# Side-chain substitutions in an antibody Fv against a bacterial DUF4911 domain-containing protein

Target, a bacterial DUF4911 domain-containing protein: MPVPLPTIDDDALVWRRIRVPERDVGFVRGVLEASEGLACMFAEKGGDLMLVSPSSQEQRLDEVIDDLRVELGAIVTERGANGGRKREPSSDGHA

Starting Fv, numbered sequentially along each chain: VH: EVQLVESGGGLVQPGGSLRLSCAASGFTISRDLMSWVRQAPGKGLEWVASIYPLNDDTDYADSVKGRFTISADTSKNTAYLQMNSLRAEDTAVYYCARLEGTYFPIDLWGQGTLVTVSS VL: DIQMTQSPSSLSASVGDRVTITCRASQDINKWLAWYQQKPGKAPKLLIYSNSNLASGVPSRFSGSGSGTDFTLTISSLQPEDFATYYCQQYRTIKGTFGQGTKVEIK

Backbone model:
């Protein structure tokens, strides 16, 4: 097995799943790219986005998401900390 | 100063329809998630539906999907719940609710309006 | 859907008692748990958000603890105005589900 990831027992990551209009996904990507060190974006289908950030950036992430809420109508549909676990893993395989 | 006021509740027969209104004052609903939460007599709270008025993005509980429609008219600063094909189990006090920003659960509730579905 | 189970469904206590109410989620909700207080004939009122943060104006005798799936609301010294029904709610997801409530009555 690979070396255990640092997420095994820490609060290193937080995550937010957001929904935005599909036409605005490129804008969201641009905002995050300009926001040095804030978050990685993973796009699902349409405007269903996953933002993953270090725990130390949680407040800054939520402030940016609130700006996206005001400007684009972004909606937080799911949220968490220790994000890899909640996200995954979906060990069930069909989420 | 900031408040939500529901109206439109009443007595209706099974299979009937009713439209609830939630008028907001002291803030503009366009950029807040607005929700309806109901409470059957003597029972607990149940989330029903939510809308983000800026882009009309909506979500519904499975128990009401296809029968209820949430909407908003930002020019009137009002959210609505259109309830069709009403059933006895829809009898409840219906609360309008606001979630401000990304940090809080429901931070503002209206007073509630009673819907009774009875023959 | 995430199911929330509260315990007990009701309790009787005296002024000054320490009261503990628990809430269990069917899956991990991290810290995204709120507690509400509801008095008869009134709308609910937010007490605690993000598991352990007091809402504005809420007395410090209220506290929340736990994480993941098991959460506790504690009232350190029950006051006459605290007789009410208490609900937990998960808001990890937008379809925030409530517990069934815990009624706190005067003994």

All structures are computed, and each effect comes from comparing predicted interfaces rather than from measurement.

## CDR-H1, CDR-L1 and CDR-H2

Step 1, heavy R31V, registers as a probable neutral change in affinity. The arginine packs against target V70 and hydrogen-bonds to its backbone. Valine loses both contacts but keeps the main-chain hydrogen bond to target R69, which suggests that the arginine side chain adds little. The starting design remains the parent sequence.

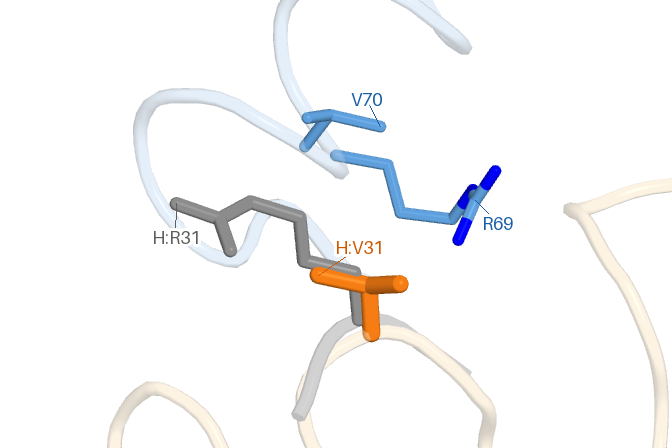
Heavy R31V beside target R69 and V70, with the old side chain gray, the new one orange and target residues blue. Dashes in these pictures mark polar contacts in a single prediction; the text goes by what most predictions agree on, which may be fewer bonds.

In step 2, the predicted affinity of the light N30K variant falls behind that of the parent sequence. Lysine packs on target A81, which asparagine only grazes, but the pose shifts. Among the resulting losses are the salt bridge from light K31 to target E58 and the packing of light W32 on target R16. These may outweigh the local gain, and N30 stays.

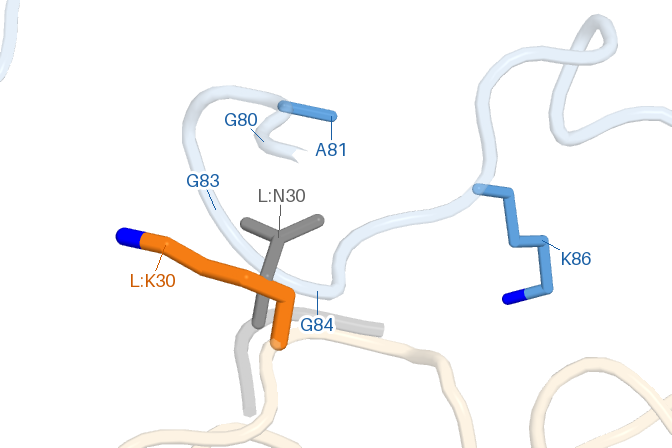
Light N30K with target G80, A81, G83, G84 and K86.

Step 3, heavy Y52D, likely gives much worse binding. The tyrosine packs on target R69, G73 and I75 and hydrogen-bonds to the R69 backbone. The aspartate variant has no reliable pose, so its contacts cannot be read, but a short, charged side chain plausibly suits this largely nonpolar patch poorly. It is discarded.

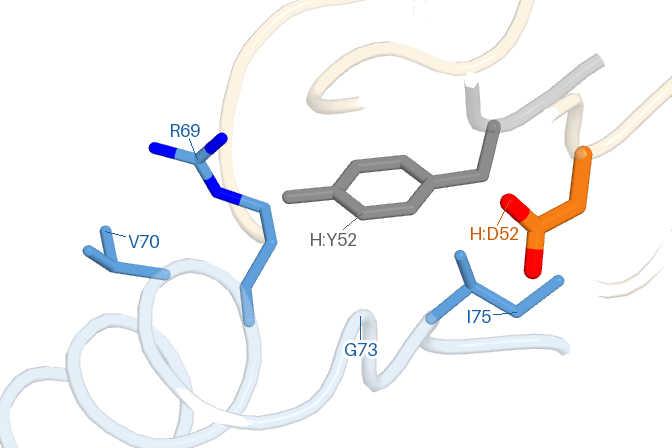
Heavy Y52D with target R69, V70, G73 and I75.

## CDR-H3, CDR-L3 and neighboring loops

Step 4 pairs heavy Y103T with light R92K and is expected to strengthen binding. The smaller threonine packs on target D62, as the tyrosine does. Light K92 keeps the main-chain hydrogen bond to target R79 and adds packing on target E78, an acidic partner well suited to lysine. Neither substitution is tested alone, and both enter the parent sequence.

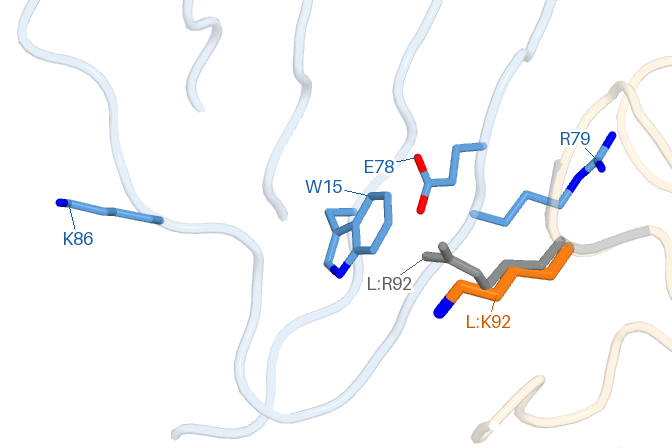
Light R92K with target W15, E78, R79 and K86.

With heavy R31K and D32G in step 5, the binder is predicted to attach less firmly. Lysine preserves the contacts with target R69 and V70. Glycine gives up the aspartate's salt bridge to target R69, and heavy T102 also stops packing on that arginine. Reduced contact around it may explain the loss, although the two substitutions are not separated. Neither is kept.

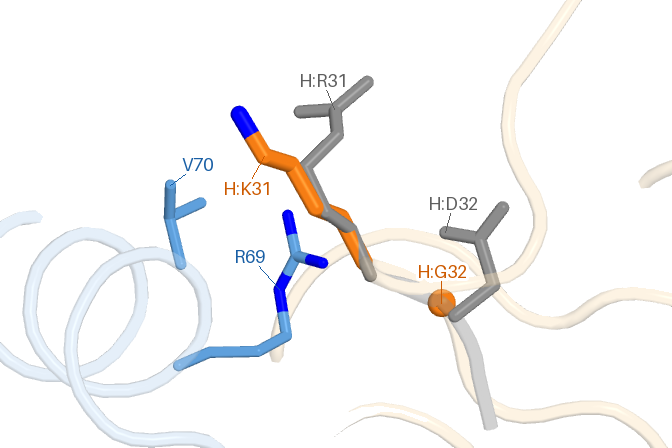
Heavy R31K and D32G with target R69 and V70.

Step 6, heavy F104G, signals a possible loss of affinity. The phenylalanine has no stable target contact, yet its removal rearranges the interface. Heavy T103 moves from target D62 to V76 and R79, while the heavy D32 salt bridge to target R69 and the light Y91 hydrogen bond to target R79 disappear. The ring probably supports the shape of CDR-H3, which flexible glycine cannot do, and F104 is retained.

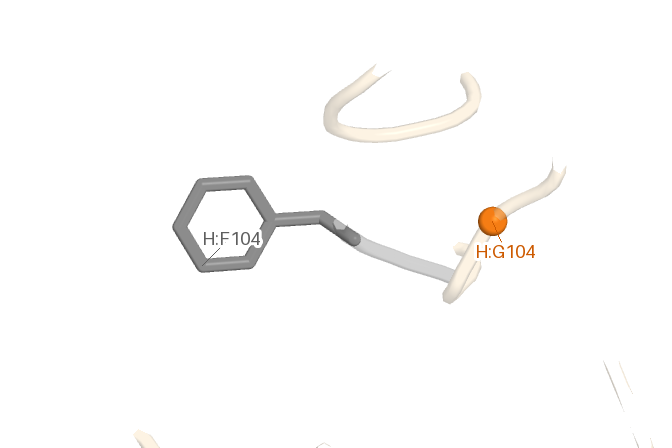
Heavy F104G, with the old binder laid onto the new pose and no target residue close enough to be drawn.

Step 7 combines heavy R31K, D57G and G101R with light I94L, and its computed affinity trails the parent sequence. Heavy G57 loses the salt bridge to target R19 and most contact with target I75, a plausible source of the decline. Heavy K31 keeps the existing contacts, and heavy R101, like the glycine, only brushes target D66 and R69. Light L94 holds on to target T77 and adds packing on I75, but the set is dropped.

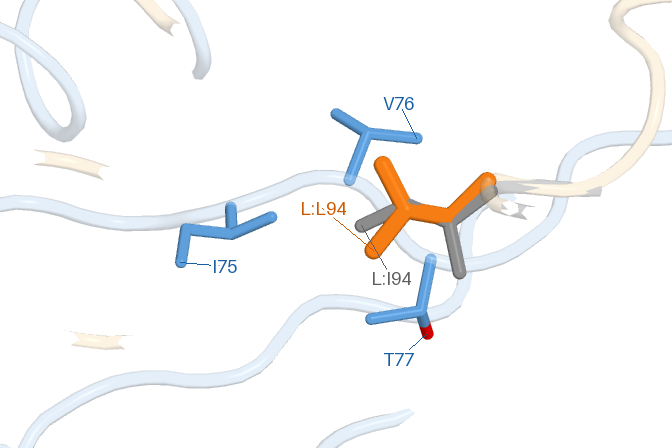
Light I94L with target I75, V76 and T77.

For heavy L99V in step 8, the likely result is better binding. Neither leucine nor valine makes a lasting contact with the target, so the contacts do not explain the gain. A smaller, β-branched residue at the base of CDR-H3 may help seat the loop. V99 joins the parent sequence.

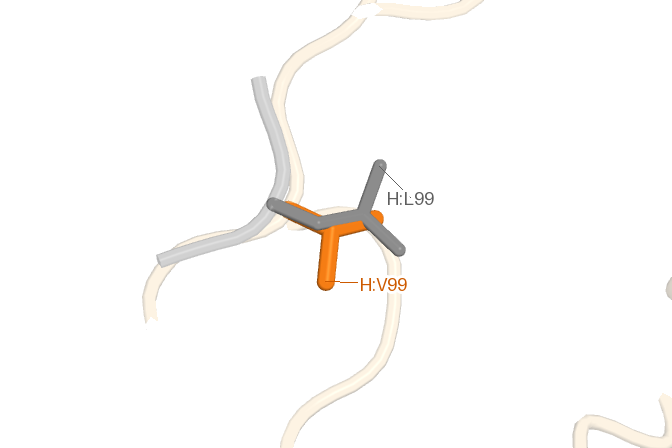
Heavy L99V, with no target residue close enough to be drawn.

## Loops along the target helix and strands

Step 9 introduces heavy D32Y, Y52Q and T102I with light N30D, and binding is predicted to strengthen. Heavy I102 keeps the threonine's packing on target I65, D66, R69 and V76 and its main-chain hydrogen bond to R79, and also reaches D62. Its larger, nonpolar side chain appears to suit this surface between helix and strand. Heavy Q52 still packs on target G73 and I75 but releases R69, while light D30 only skims target G80 and A81.

Nearby, heavy L54 gains packing on target L72, and heavy N55 gains packing on target P21 and a hydrogen bond to the L72 backbone. Heavy Y32 forfeits the salt bridge to target R69, so that bridge is dispensable in this setting. All four substitutions are carried forward, with no way to apportion the gain.

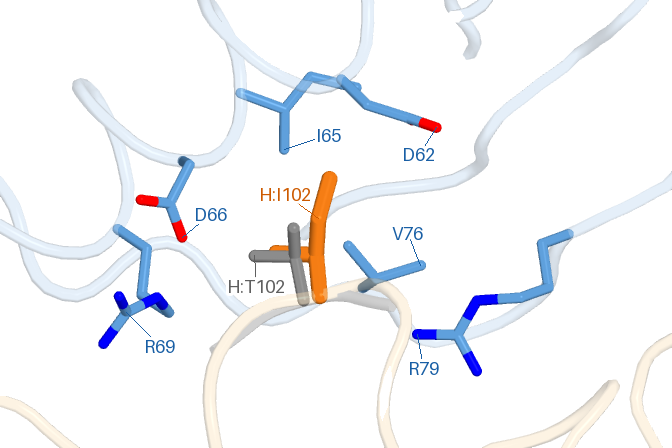
Heavy T102I with target D62, I65, D66, R69, V76 and R79.

Carrying heavy L33I, Q52R and D57E and light Q27I, the step 10 binder is expected to attach far less firmly. Heavy R52 regains a hydrogen bond to the backbone of target R69 but brings a positive charge close to that arginine. Heavy I33 largely loses the leucine's packing on target I75. Heavy E57 preserves the salt bridge to target R19, and light position 27 stays out of contact. Repulsion and poorer packing are the likeliest causes, and the parent sequence stands.

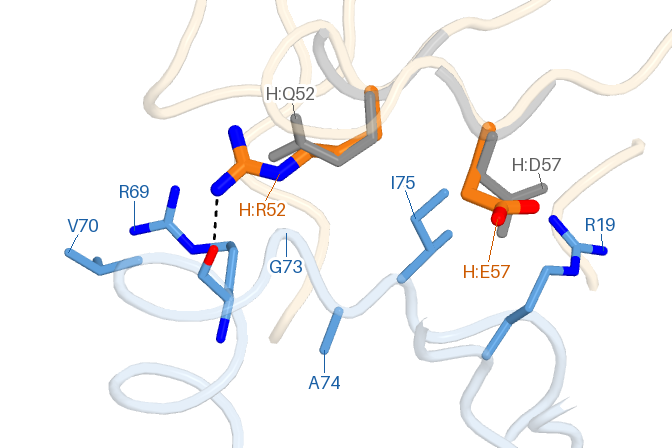
Heavy Q52R and D57E with target R19, R69, V70, G73, A74 and I75.

Step 11, heavy P105A with light Y91T, points to a possible drop in affinity. Light T91 adds a side-chain hydrogen bond to target R79, and heavy position 105 has no stable contact as either residue. CDR-H3 nevertheless rearranges: heavy F104 meets target V76 and R79, heavy I102 leaves target I65 and V76, and heavy T103 leaves target D62. The rigid proline or the bulky tyrosine may be holding the loop in place. Both are retained.

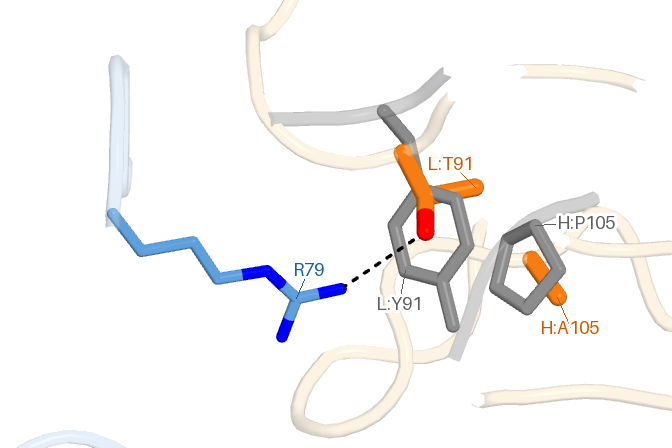
Light Y91T and heavy P105A with target R79.

In step 12, the variant with heavy G101R, I102L and T103I and light Q27L ranks below the parent sequence in modelled affinity. Heavy R101 forms a salt bridge with target D66 but lies near the like-charged R69. Heavy L102 retains only the packing on target D66, and heavy I103 loses target D62. Light position 27 again makes no stable contact. The new bridge apparently cannot offset the lost packing, and the set is rejected.

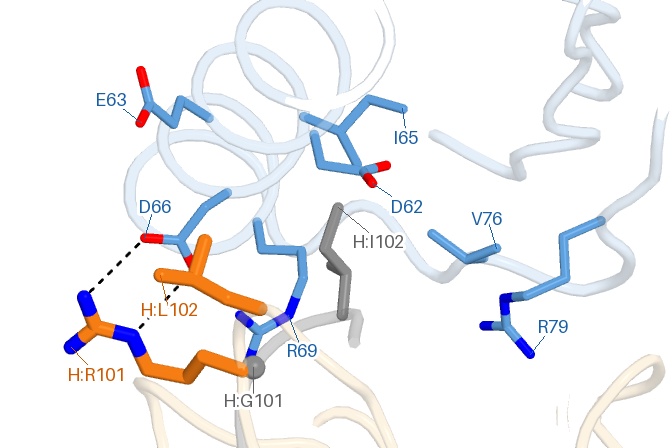
Heavy I102L and G101R with target D62, E63, I65, D66, R69, V76 and R79.

## Contacts with the target strands and adjoining loops

Step 13, heavy D59E with light D30I, likely leaves binding about the same. Glutamate maintains the salt bridge to target R19, suggesting that either acid can serve. Light I30 packs on target G80 and A81 more closely than the aspartate, while light K92 loses packing on target E78. The parent sequence is unchanged.

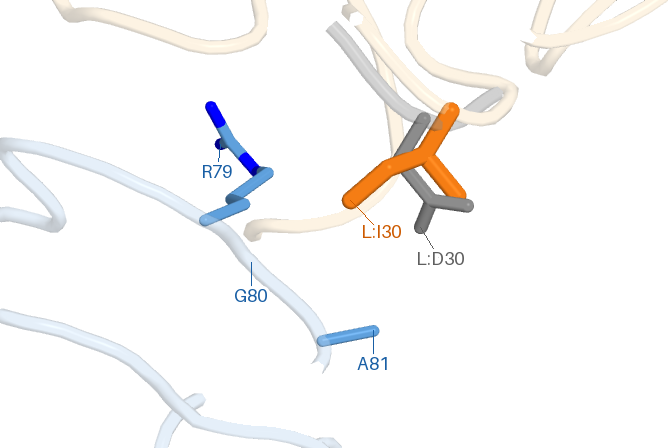
Light D30I with target R79, G80 and A81.

Step 14, light K92Q with T93S, is expected to have little effect on binding. Light K92 by now forms a salt bridge with target E78. Glutamine loses this but packs on target R79 and keeps both hydrogen bonds to its backbone, while serine gives up most of the threonine's packing on E78. The backbone pairing thus seems to matter more than the charge. Neither substitution is adopted.

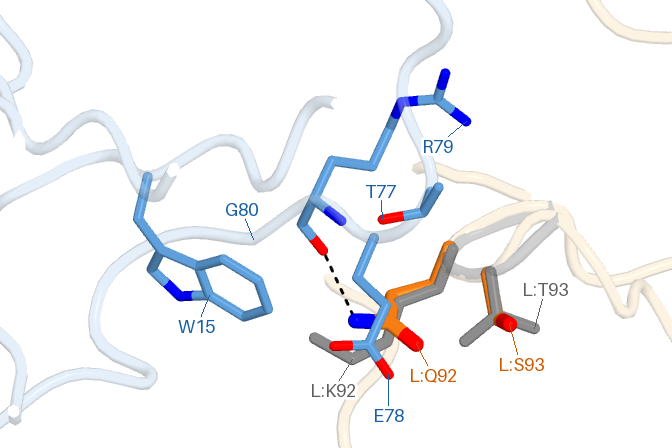
Light K92Q and T93S with target W15, T77, E78, R79 and G80.

With heavy R31L, N55V, D59Q and G101R in step 15, the binder is predicted to hold the target less firmly. Heavy V55 still packs on target P21 but lacks the amide that hydrogen-bonds to the backbone of target L72 and G73. Neutral heavy Q59 loses the salt bridge to target R19. Heavy L31 no longer packs on target V70, and heavy R101 remains marginal to target D66 and R69. The lost polar contacts plausibly account for the decline, and the set is not kept.

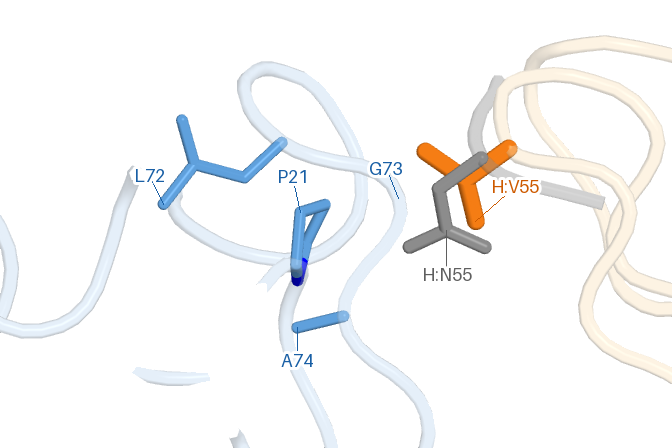
Heavy N55V with target P21, L72, G73 and A74.

## The resulting interface

The best design is the parent sequence from step 9, carrying heavy D32Y, Y52Q, L99V, T102I and Y103T and light N30D and R92K. Its modelled interface is confident, and it is predicted to bind far better than the starting design.

Final sequence: VH: EVQLVESGGGLVQPGGSLRLSCAASGFTISRYLMSWVRQAPGKGLEWVASIQPLNDDTDYADSVKGRFTISADTSKNTAYLQMNSLRAEDTAVYYCARVEGITFPIDLWGQGTLVTVSS VL: DIQMTQSPSSLSASVGDRVTITCRASQDIDKWLAWYQQKPGKAPKLLIYSNSNLASGVPSRFSGSGSGTDFTLTISSLQPEDFATYYCQQYKTIKGTFGQGTKVEIK

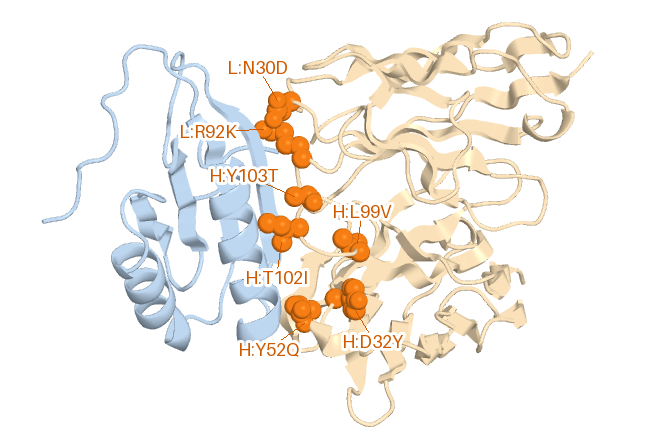
The whole final complex, with the target pale blue, the binder pale orange and side chains that differ from the start as orange spheres.

The predictions favor a branched nonpolar residue at heavy 102, with isoleucine spanning the target helix from D62 to R69 and reaching V76. They also favor a supported CDR-H3, with heavy V99, F104 and P105 and light Y91 in place. Around target L72, G73 and I75, the preferred pattern is leucine at heavy 33 and 54, an uncharged residue at heavy 52 and a hydrogen-bonding amide at heavy 55. Acidic side chains at heavy 57 and 59 complement target R19, and light K31 pairs with target E58. Light 92 and 94 bind target R79 and T77 through the main chain, with some latitude in the side chain at light 92.

The predictions disfavor lysine at light 30, glycine at heavy 104 and charge at heavy 52. They also weigh against arginine at heavy 101 and removal of the acids facing target R19, although these, like arginine at heavy 52, appear only alongside other substitutions. Added contacts bring no predicted benefit here when they come at the expense of CDR-H3 packing against the target helix.